Minibinder design against a Clostridiales DUF1273 protein

The target is a DUF1273 domain-containing protein from a Clostridiales bacterium, possibly one domain of a longer chain.

Target sequence: MIEHDLPALIKNETCAVTGHRTLKENFDRKKLDGKFTEIIEKEYKYFLVGMALGFDTECFLSLERLRKKFTDIKIVAVIPCVDQAAKFPPEERKEYNRMLTSADYIAAEKRTYFKNCMLIRNNFLVENSSYLLAYYDGESKKGGTYYTVSRAKKLGVITENIY

Starting binder, 85 residues: SELERLRREAEAEIARLERALGGRPSPELERLRKLASDFDFFIFIQEKLGYSDSEYREVVRGLRARLRRIRRGARRVERELRAAA

Here is the predicted structure of the unmutated complex.
């Protein structure tokens, strides 16, 4: 069970992110910064990040940069299992741990990996947000990101794919 | 451990601020308490899984920065309290 203290009434100020673990060669970090700036200016204050490699990591880094200017935003690390980064390459695991010290909140499953822990984490993102910024190839219709976006749409969460 | 020492320092800052407030409600105190409580997560990871030497150094450095944030926040609240008196 993901342990957290986020109150339900913050949902309409909460943006979540989801996306591929591999980024296209032309991934544009300035464009990502611009997108989050737009979302912040629409009064989103909480940003839920699943801490995976790829898009999640880039979102965390972008939000860290922006928090220097928009000091009232909060970055929430949502951890599917405590050993999430066990198989990350060494430099990525070091950065993962640094990012966790920087997060404003940690919402974590305290158990190690178990079947469906990633799905439970993805459900947490959708159930606790009203905006989902996504990065995925929408044509493949498979994988964790696809299902997360599909669930968000069914729940009336605003979705935007920036692939 | 260094993580446990840092947690105790963060807890001491919160306790000092609580005494200065004398039971007055403070949204900023609540926020600072949350920042301090996250030290428990990092200690939990150290005990359950362990950190490599380089990971441990990064975590210690990050938590020292968090402690500085807590101290600055606490001093700001204390100054505001004195100004209102």
């Amino acid at each position: 069970m993901i342990e957290h203290d986020l109150p339900a009434l913050i949902k309409n100020e909460t943006c979540a992110v989801t996306g591929h673990r591999t980024l296209k060669e032309n991934f544009d970090r300035k464009k990502l910064d611009g997108k989050f700036t737009e979302i912040i200016e629409k009064e989103y204050k909480y940003f839920l990040v699943g801490m995976a490699l790829g898009f999640d990591t880039e979102c965390f880094l972008s939000l860290e940069r922006l928090r220097k200017k928009f000091t009232d935003i909060k970055i929430v690390a949502v951890i599917p299992c405590v050993d999430q980064a066990a198989k990350f390459p060494p430099e990525e695991r070091k950065e993962y741990n640094r990012m966790l010290t920087s997060a404003d909140y940690i919402a974590a499953e305290k158990r190690t990996y178990f079947k469906n822990c990633m799905l439970i984490r993805n459900n947490f993102l959708v159930e606790n947000s009203s905006y989902l910024l996504a990065y995925y190839d929408g044509e493949s219709k498979k994988g964790g990101t696809y299902y997360t976006v599909s669930r968000a749409k069914k729940l009336g969460v605003i979705t935007e794919n920036i692939y | 451990s260094e993580l446990e020492r840092l947690r105790r320092e963060a807890e001491a800052e919160i306790a000092r601020l609580e005494r200065a407030l004398g039971g007055r409600p403070s949204p900023e105190l609540e926020r600072l308490r949350k920042l301090a409580s996250d030290f428990d997560f990092f200690i939990f990871i150290q005990e359950k899984l362990g950190y490599s030497d380089s990971e441990y150094r990064e975590v210690v450095r990050g938590l020292r920065a968090r402690l500085r944030r807590i101290r600055r926040g606490a001093r700001r609240v204390e100054r505001e309290l004195r100004a209102a008196a």

The site spans a target helix bearing Arg93, Lys94, Asn97, Leu100 and Thr101, a strand bearing Tyr105, Ile106 and Ala108, and loop residues including Val82, Asp83, Asp104 and Lys110. The binder meets it with its second and third helices and the loop between them. Every structure, gain, loss and tie described here is a computational estimate, not a measurement. Substitutions are always in the binder, and each variant is built on and compared with the incumbent, the best design so far.

Relative to the starting design, Phe44Ile/Leu49Lys/Glu58Asp is predicted to strongly disfavor complex formation. In helix 2, Ile44 still rests on target Lys110, but Lys49 keeps only target Asp83 and gives up Val82. In helix 3, the shorter Asp58 scarcely reaches target Lys94, and binder Arg69 loses its salt bridge to target Asp104. These losses may outweigh new packing by binder Phe41 and Val59.

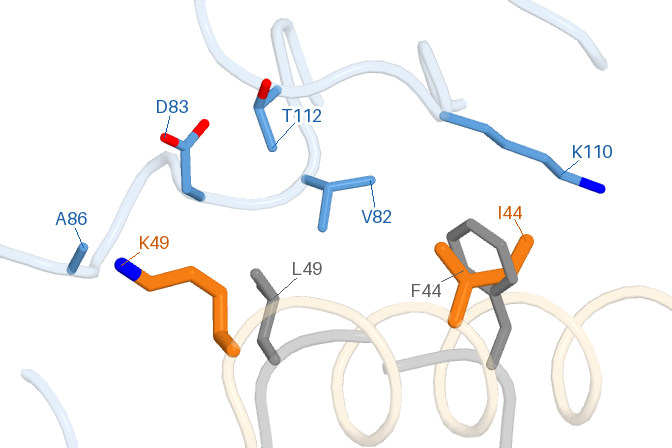
Phe44Ile and Leu49Lys near target Val82, Asp83 and Lys110, with old side chains gray, new ones orange and target residues blue. Here and below, any dashes link polar atoms that lie close in one sampled model; the text follows the consensus of the predictions, so the two can differ.

The predicted effect of Glu55Lys on affinity is severely detrimental. Glu55, in helix 3, packs against target Arg93 and Lys94 and forms a salt bridge with the arginine. With lysine, the model cannot place the binder reliably, probably because an attraction becomes a repulsion.

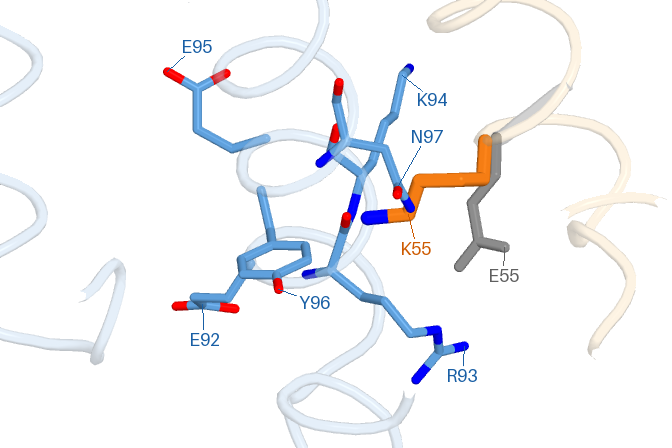
Glu55Lys near target Arg93 and Lys94, with the variant laid onto the earlier design's pose.

Per the model, Phe41Tyr probably does not alter affinity. The helix 2 ring still lies on target Ile106 and Ala108 and now also meets Lys110. The added hydroxyl appears tolerated without being useful, and the starting design stays.

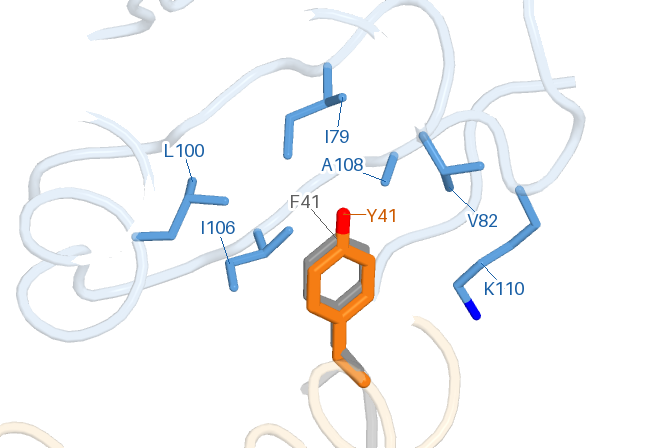
Phe41Tyr beside target Ile106, Ala108 and Lys110.

Variant Leu35Tyr/Lys48Met/Glu55Lys gives a large predicted affinity loss. No dependable complex emerges. In the incumbent, Leu35 grazes target Asp104 and Lys48 lies on target Val82, but little can be learned about either because Glu55Lys alone has the same effect.

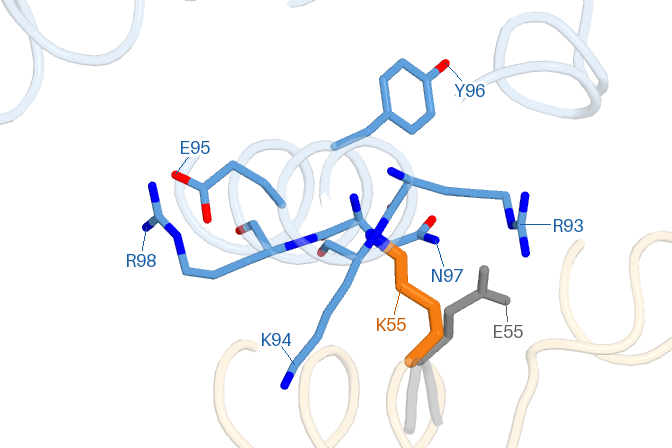
Glu55Lys near target Arg93 and Lys94, with this variant overlaid on the earlier design's pose.

The Phe42Ile substitution sharply reduces predicted affinity. Phe42, in helix 2, covers target Leu100, Thr101 and Ile106, and without it the binder's placement becomes uncertain. Isoleucine is also hydrophobic, so its shorter, beta-branched shape is the likely problem.

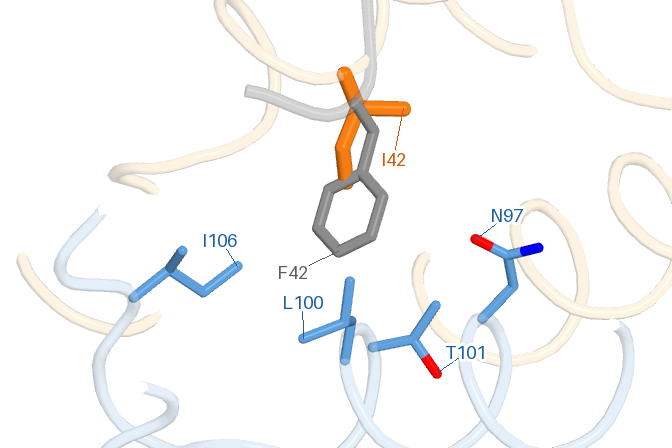
Phe42Ile by target Leu100, Thr101 and Ile106, with the variant superposed on the earlier design's pose.

Relative to the incumbent, Lys48Tyr seems to disfavor complex formation in the model. The tyrosine keeps target Val82 and adds Thr112, while binder Phe41 loses target Ala108. A bulky ring here may disturb more valuable packing nearby.

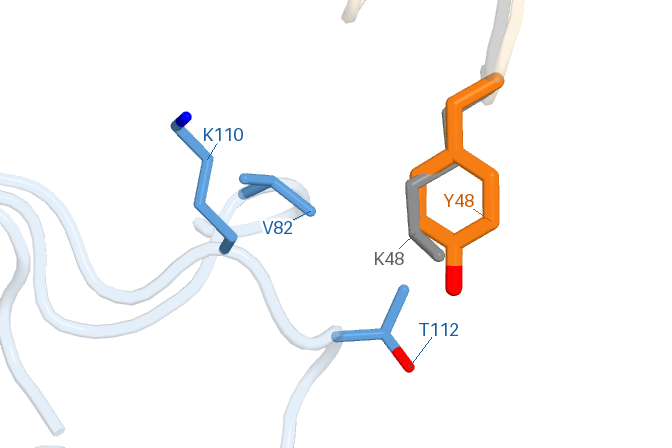
Lys48Tyr beside target Val82, Lys110 and Thr112.

The expected effect of Phe41Asn on affinity is strongly detrimental. The ring on target Ile106 and Ala108 is gone, and no convincing binding mode remains. Since tyrosine is tolerated, this nonpolar patch probably needs more cover than a small polar amide provides.

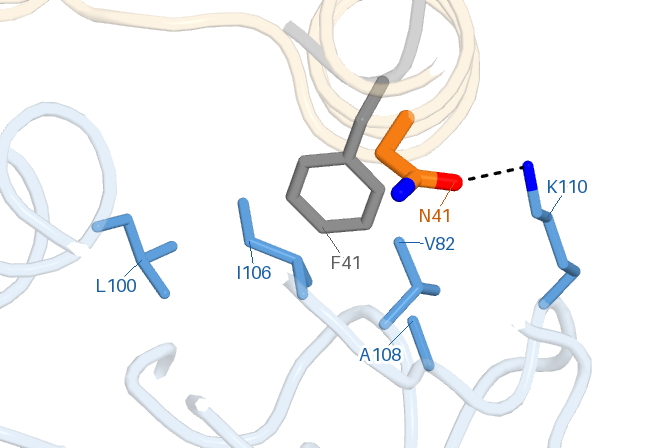
Phe41Asn near target Leu100, Ile106 and Ala108.

Per the model, Arg31Tyr/Lys34His/Lys48Val probably boosts affinity. Arg31, in helix 2, sat near the like-charged target Lys74, whereas Tyr31 packs against Lys74, Asp104 and Tyr105 and hydrogen bonds to Asp104. His34 keeps target Tyr105 and trades Asp5 for a hydrogen bond to the Asp104 backbone. Val48 lacks the lysine's steady contact with target Val82. Relief of repulsion and new hydrogen bonds plausibly explain the gain, though no substitution is isolated. All three carry forward in the new incumbent.

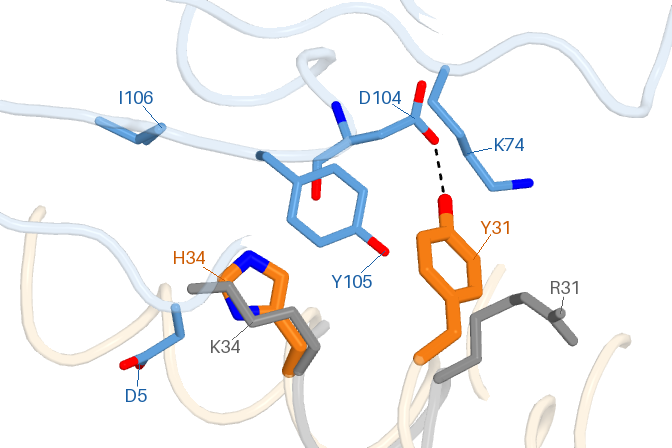
Arg31Tyr and Lys34His beside target Asp5, Lys74, Asp104 and Tyr105.

Variant Asp38Gly gives a predicted affinity gain. Asp38, in helix 2, only brushes target Asp104, Tyr105 and Ile106, and glycine makes no lasting contact. Binder Phe41 picks up target Leu100 and Ala108 while releasing Lys110. Removing a carboxylate near the acidic Asp104 may let the helix settle more favorably. Gly38 joins the incumbent.

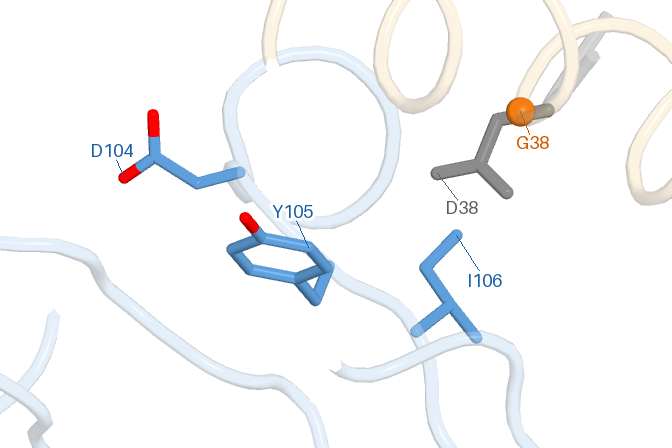
Asp38Gly opposite target Asp104, Tyr105 and Ile106.

The Phe41Met/Phe44Tyr/Arg69Gln combination reduces predicted affinity. Tyr44 adds target Val82 and a hydrogen bond to the Lys110 backbone, but Met41 loses the ring's packing on target Leu100, Ile106 and Ala108. Gln69, in helix 3, gives up both the salt bridge to target Asp104 and a hydrogen bond to the Ser102 backbone. Either loss could mask a benefit at position 44.

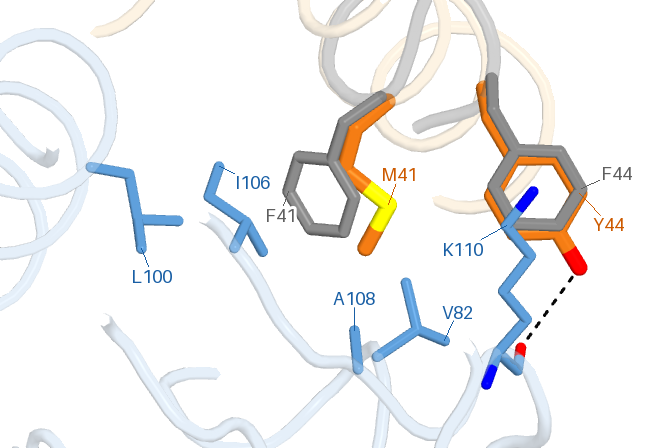
Phe41Met and Phe44Tyr among target Val82, Leu100, Ile106 and Lys110.

Relative to the incumbent, Leu49Asp/Glu55Leu/Leu63Met is predicted to disfavor complex formation. Asp49 leaves target Val82 and Asp83, perhaps repelled by the latter. Leu55 packs on target Arg93 and Lys94 but cannot form a salt bridge, while Met63 stays on target Thr101. The complex survives here, suggesting that a neutral residue at 55 is less disruptive than lysine.

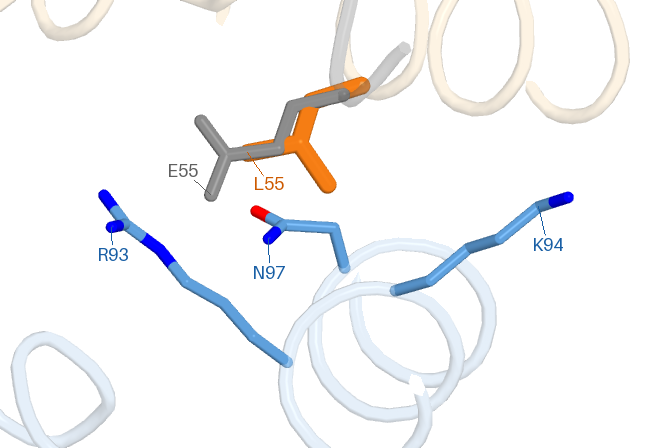
Glu55Leu beside target Arg93, Lys94 and Asn97.

The computed effect of Phe44Tyr/Glu55Arg/Arg66Ile on affinity is severely detrimental. The model finds no trustworthy arrangement. Arg55 brings positive charge toward target Arg93, as lysine did, and Ile66 cannot reproduce the helix 3 arginine's hydrogen bonds to the backbone of target Thr101 and Ala103. Tyr44 has already appeared in an intact complex, making it a weaker suspect.

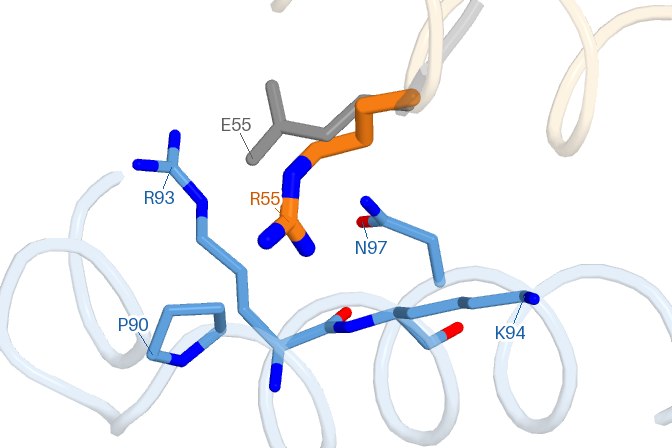
Glu55Arg near target Pro90, Arg93 and Lys94.

Per the model, Phe42Met/Phe44His/Tyr51Phe probably boosts affinity. Met42 keeps target Leu100 and Thr101 and exchanges Ile106 for Asn97, so its flexible, unbranched chain may fit where isoleucine does not. His44 keeps target Lys110, hydrogen bonds to its backbone and adds Val82. In the binder's loop, Phe51 packs on target Asn97, which the tyrosine only skimmed. Binder Phe41 also spreads onto target Ile79, Val82 and Lys110, although binder Ile45 and Leu49 lose Val82. The credit cannot be divided, and all three enter the incumbent.

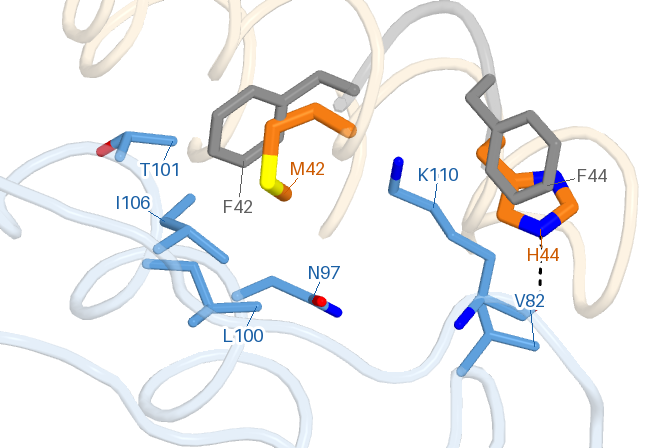
Phe42Met and Phe44His among target Val82, Asn97, Leu100, Thr101 and Lys110.

Variant His34Gln/Glu58Thr/Leu63Arg gives a large predicted affinity loss. The binder adopts a different pose. Position 34 leaves target Asp5 and Tyr105 and just grazes Pro7, while position 58 moves from target Lys94 and Arg98 to Ser102. Arg63 abandons target Thr101 for a salt bridge with Asp5 and contacts with Asp104 and Tyr105. These new pairings apparently cannot replace the original fit.

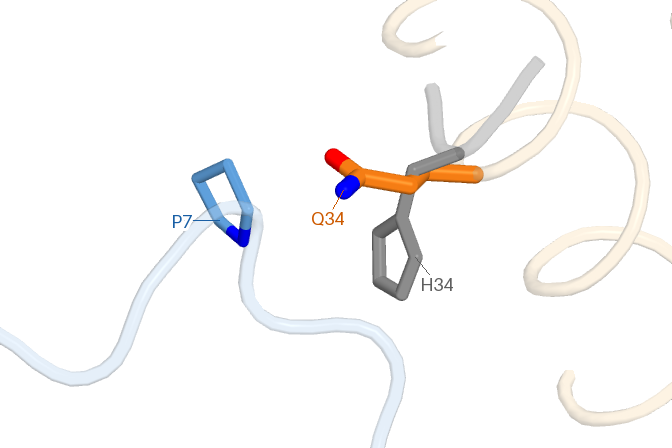
His34Gln near target Pro7, with the old binder laid onto the new pose.

The Leu35Met substitution is neutral with respect to predicted affinity. Both helix 2 side chains rest on target Asp104, so methionine seems to offer nothing extra. Leu35 stays.

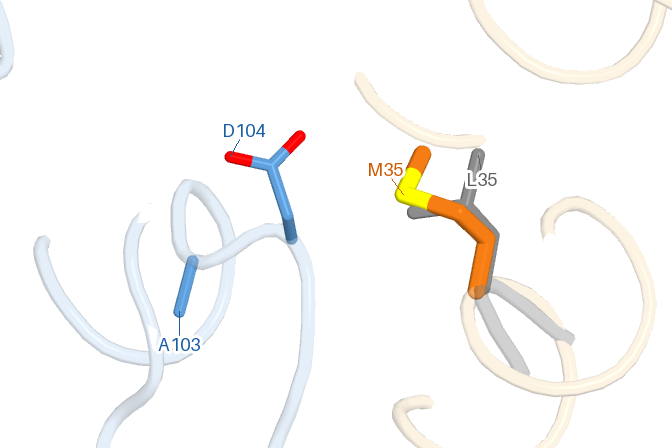
Leu35Met beside target Ala103 and Asp104.

Relative to the incumbent, Leu49Met/Phe51Asn/Arg69Gln seems to strongly disfavor complex formation in the model. Met49 keeps target Asp83 and swaps Ala86 for Ala85. Asn51 trades packing on target Asn97 for a hydrogen bond to Arg93, and Gln69 again forfeits the links to target Ser102 and Asp104. Binder Phe41 and Met42 also lose target Leu100 and Thr101, respectively, suggesting a general loosening.

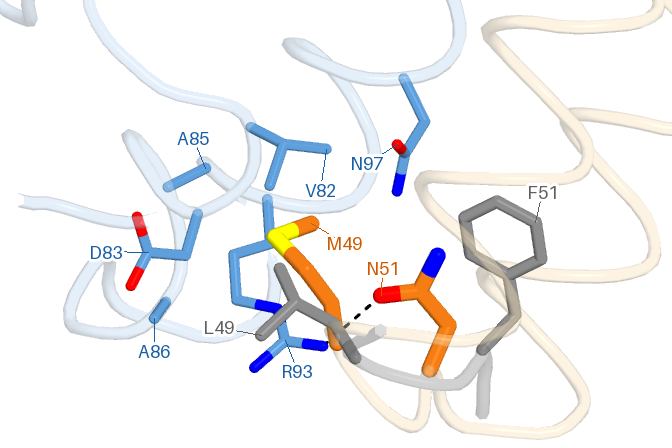
Leu49Met and Phe51Asn near target Asp83, Ala85, Ala86, Arg93 and Asn97.

The expected effect of Ile45Arg/Val59Ile/Arg69Pro on affinity is detrimental. Arg45 turns glancing contacts into packing on target Val82 and Leu100 and a hydrogen bond to Asn97, which Ile59 also meets. However, binder Phe41 loses target Ile79 and Leu100, and binder Met42 loses target Asn97. Pro69 drops the arginine's interactions and may distort helix 3, so the added contacts apparently come at too high a price.

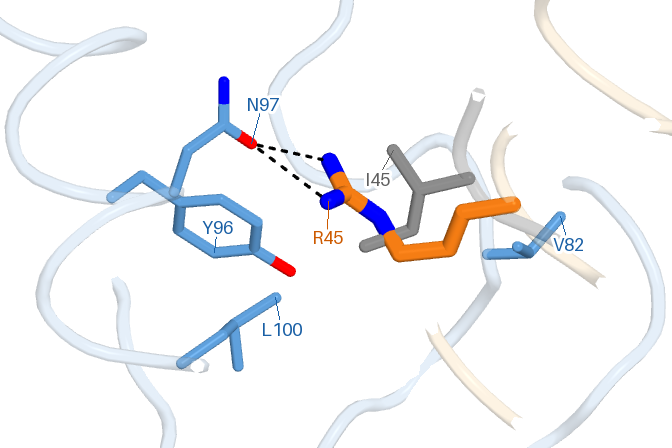
Ile45Arg among target Val82, Asn97 and Leu100.

The best design overall carries Arg31Tyr/Lys34His/Asp38Gly/Phe42Met/Phe44His/Lys48Val/Tyr51Phe. It is predicted to bind far better than the start, with a confidently modelled interface.

Final sequence: SELERLRREAEAEIARLERALGGRPSPELEYLRHLASGFDFMIHIQEVLGFSDSEYREVVRGLRARLRRIRRGARRVERELRAAA

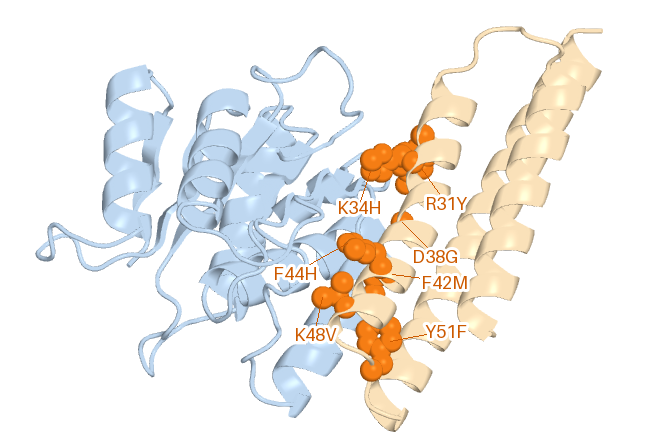
The whole final complex, with the target pale blue, the binder pale orange and side chains that differ from the start as orange spheres.

The predictions favor a nonpolar center, with an aromatic ring at binder position 41 over target Leu100, Ile106 and Ala108, and methionine or phenylalanine at 42 against target Leu100 and Thr101. Around it they favor Glu55 paired with target Arg93, and glycine over aspartate at 38.

Evidence from combined substitutions supports Tyr31 and His34 by target Asp104 and Tyr105, His44 at the target Lys110 backbone, and Phe51 on target Asn97. With the same caveat, the predictions favor keeping Leu49 by target Asp83, Glu58 by target Lys94, Leu63 on target Thr101, Arg66 bonded to the target backbone, and Arg69 paired with target Asp104.

They disfavor positive charge at binder position 55, asparagine at 41, isoleucine at 42 and tyrosine at 48, and they warn against adding contacts at the expense of the packing around Phe41.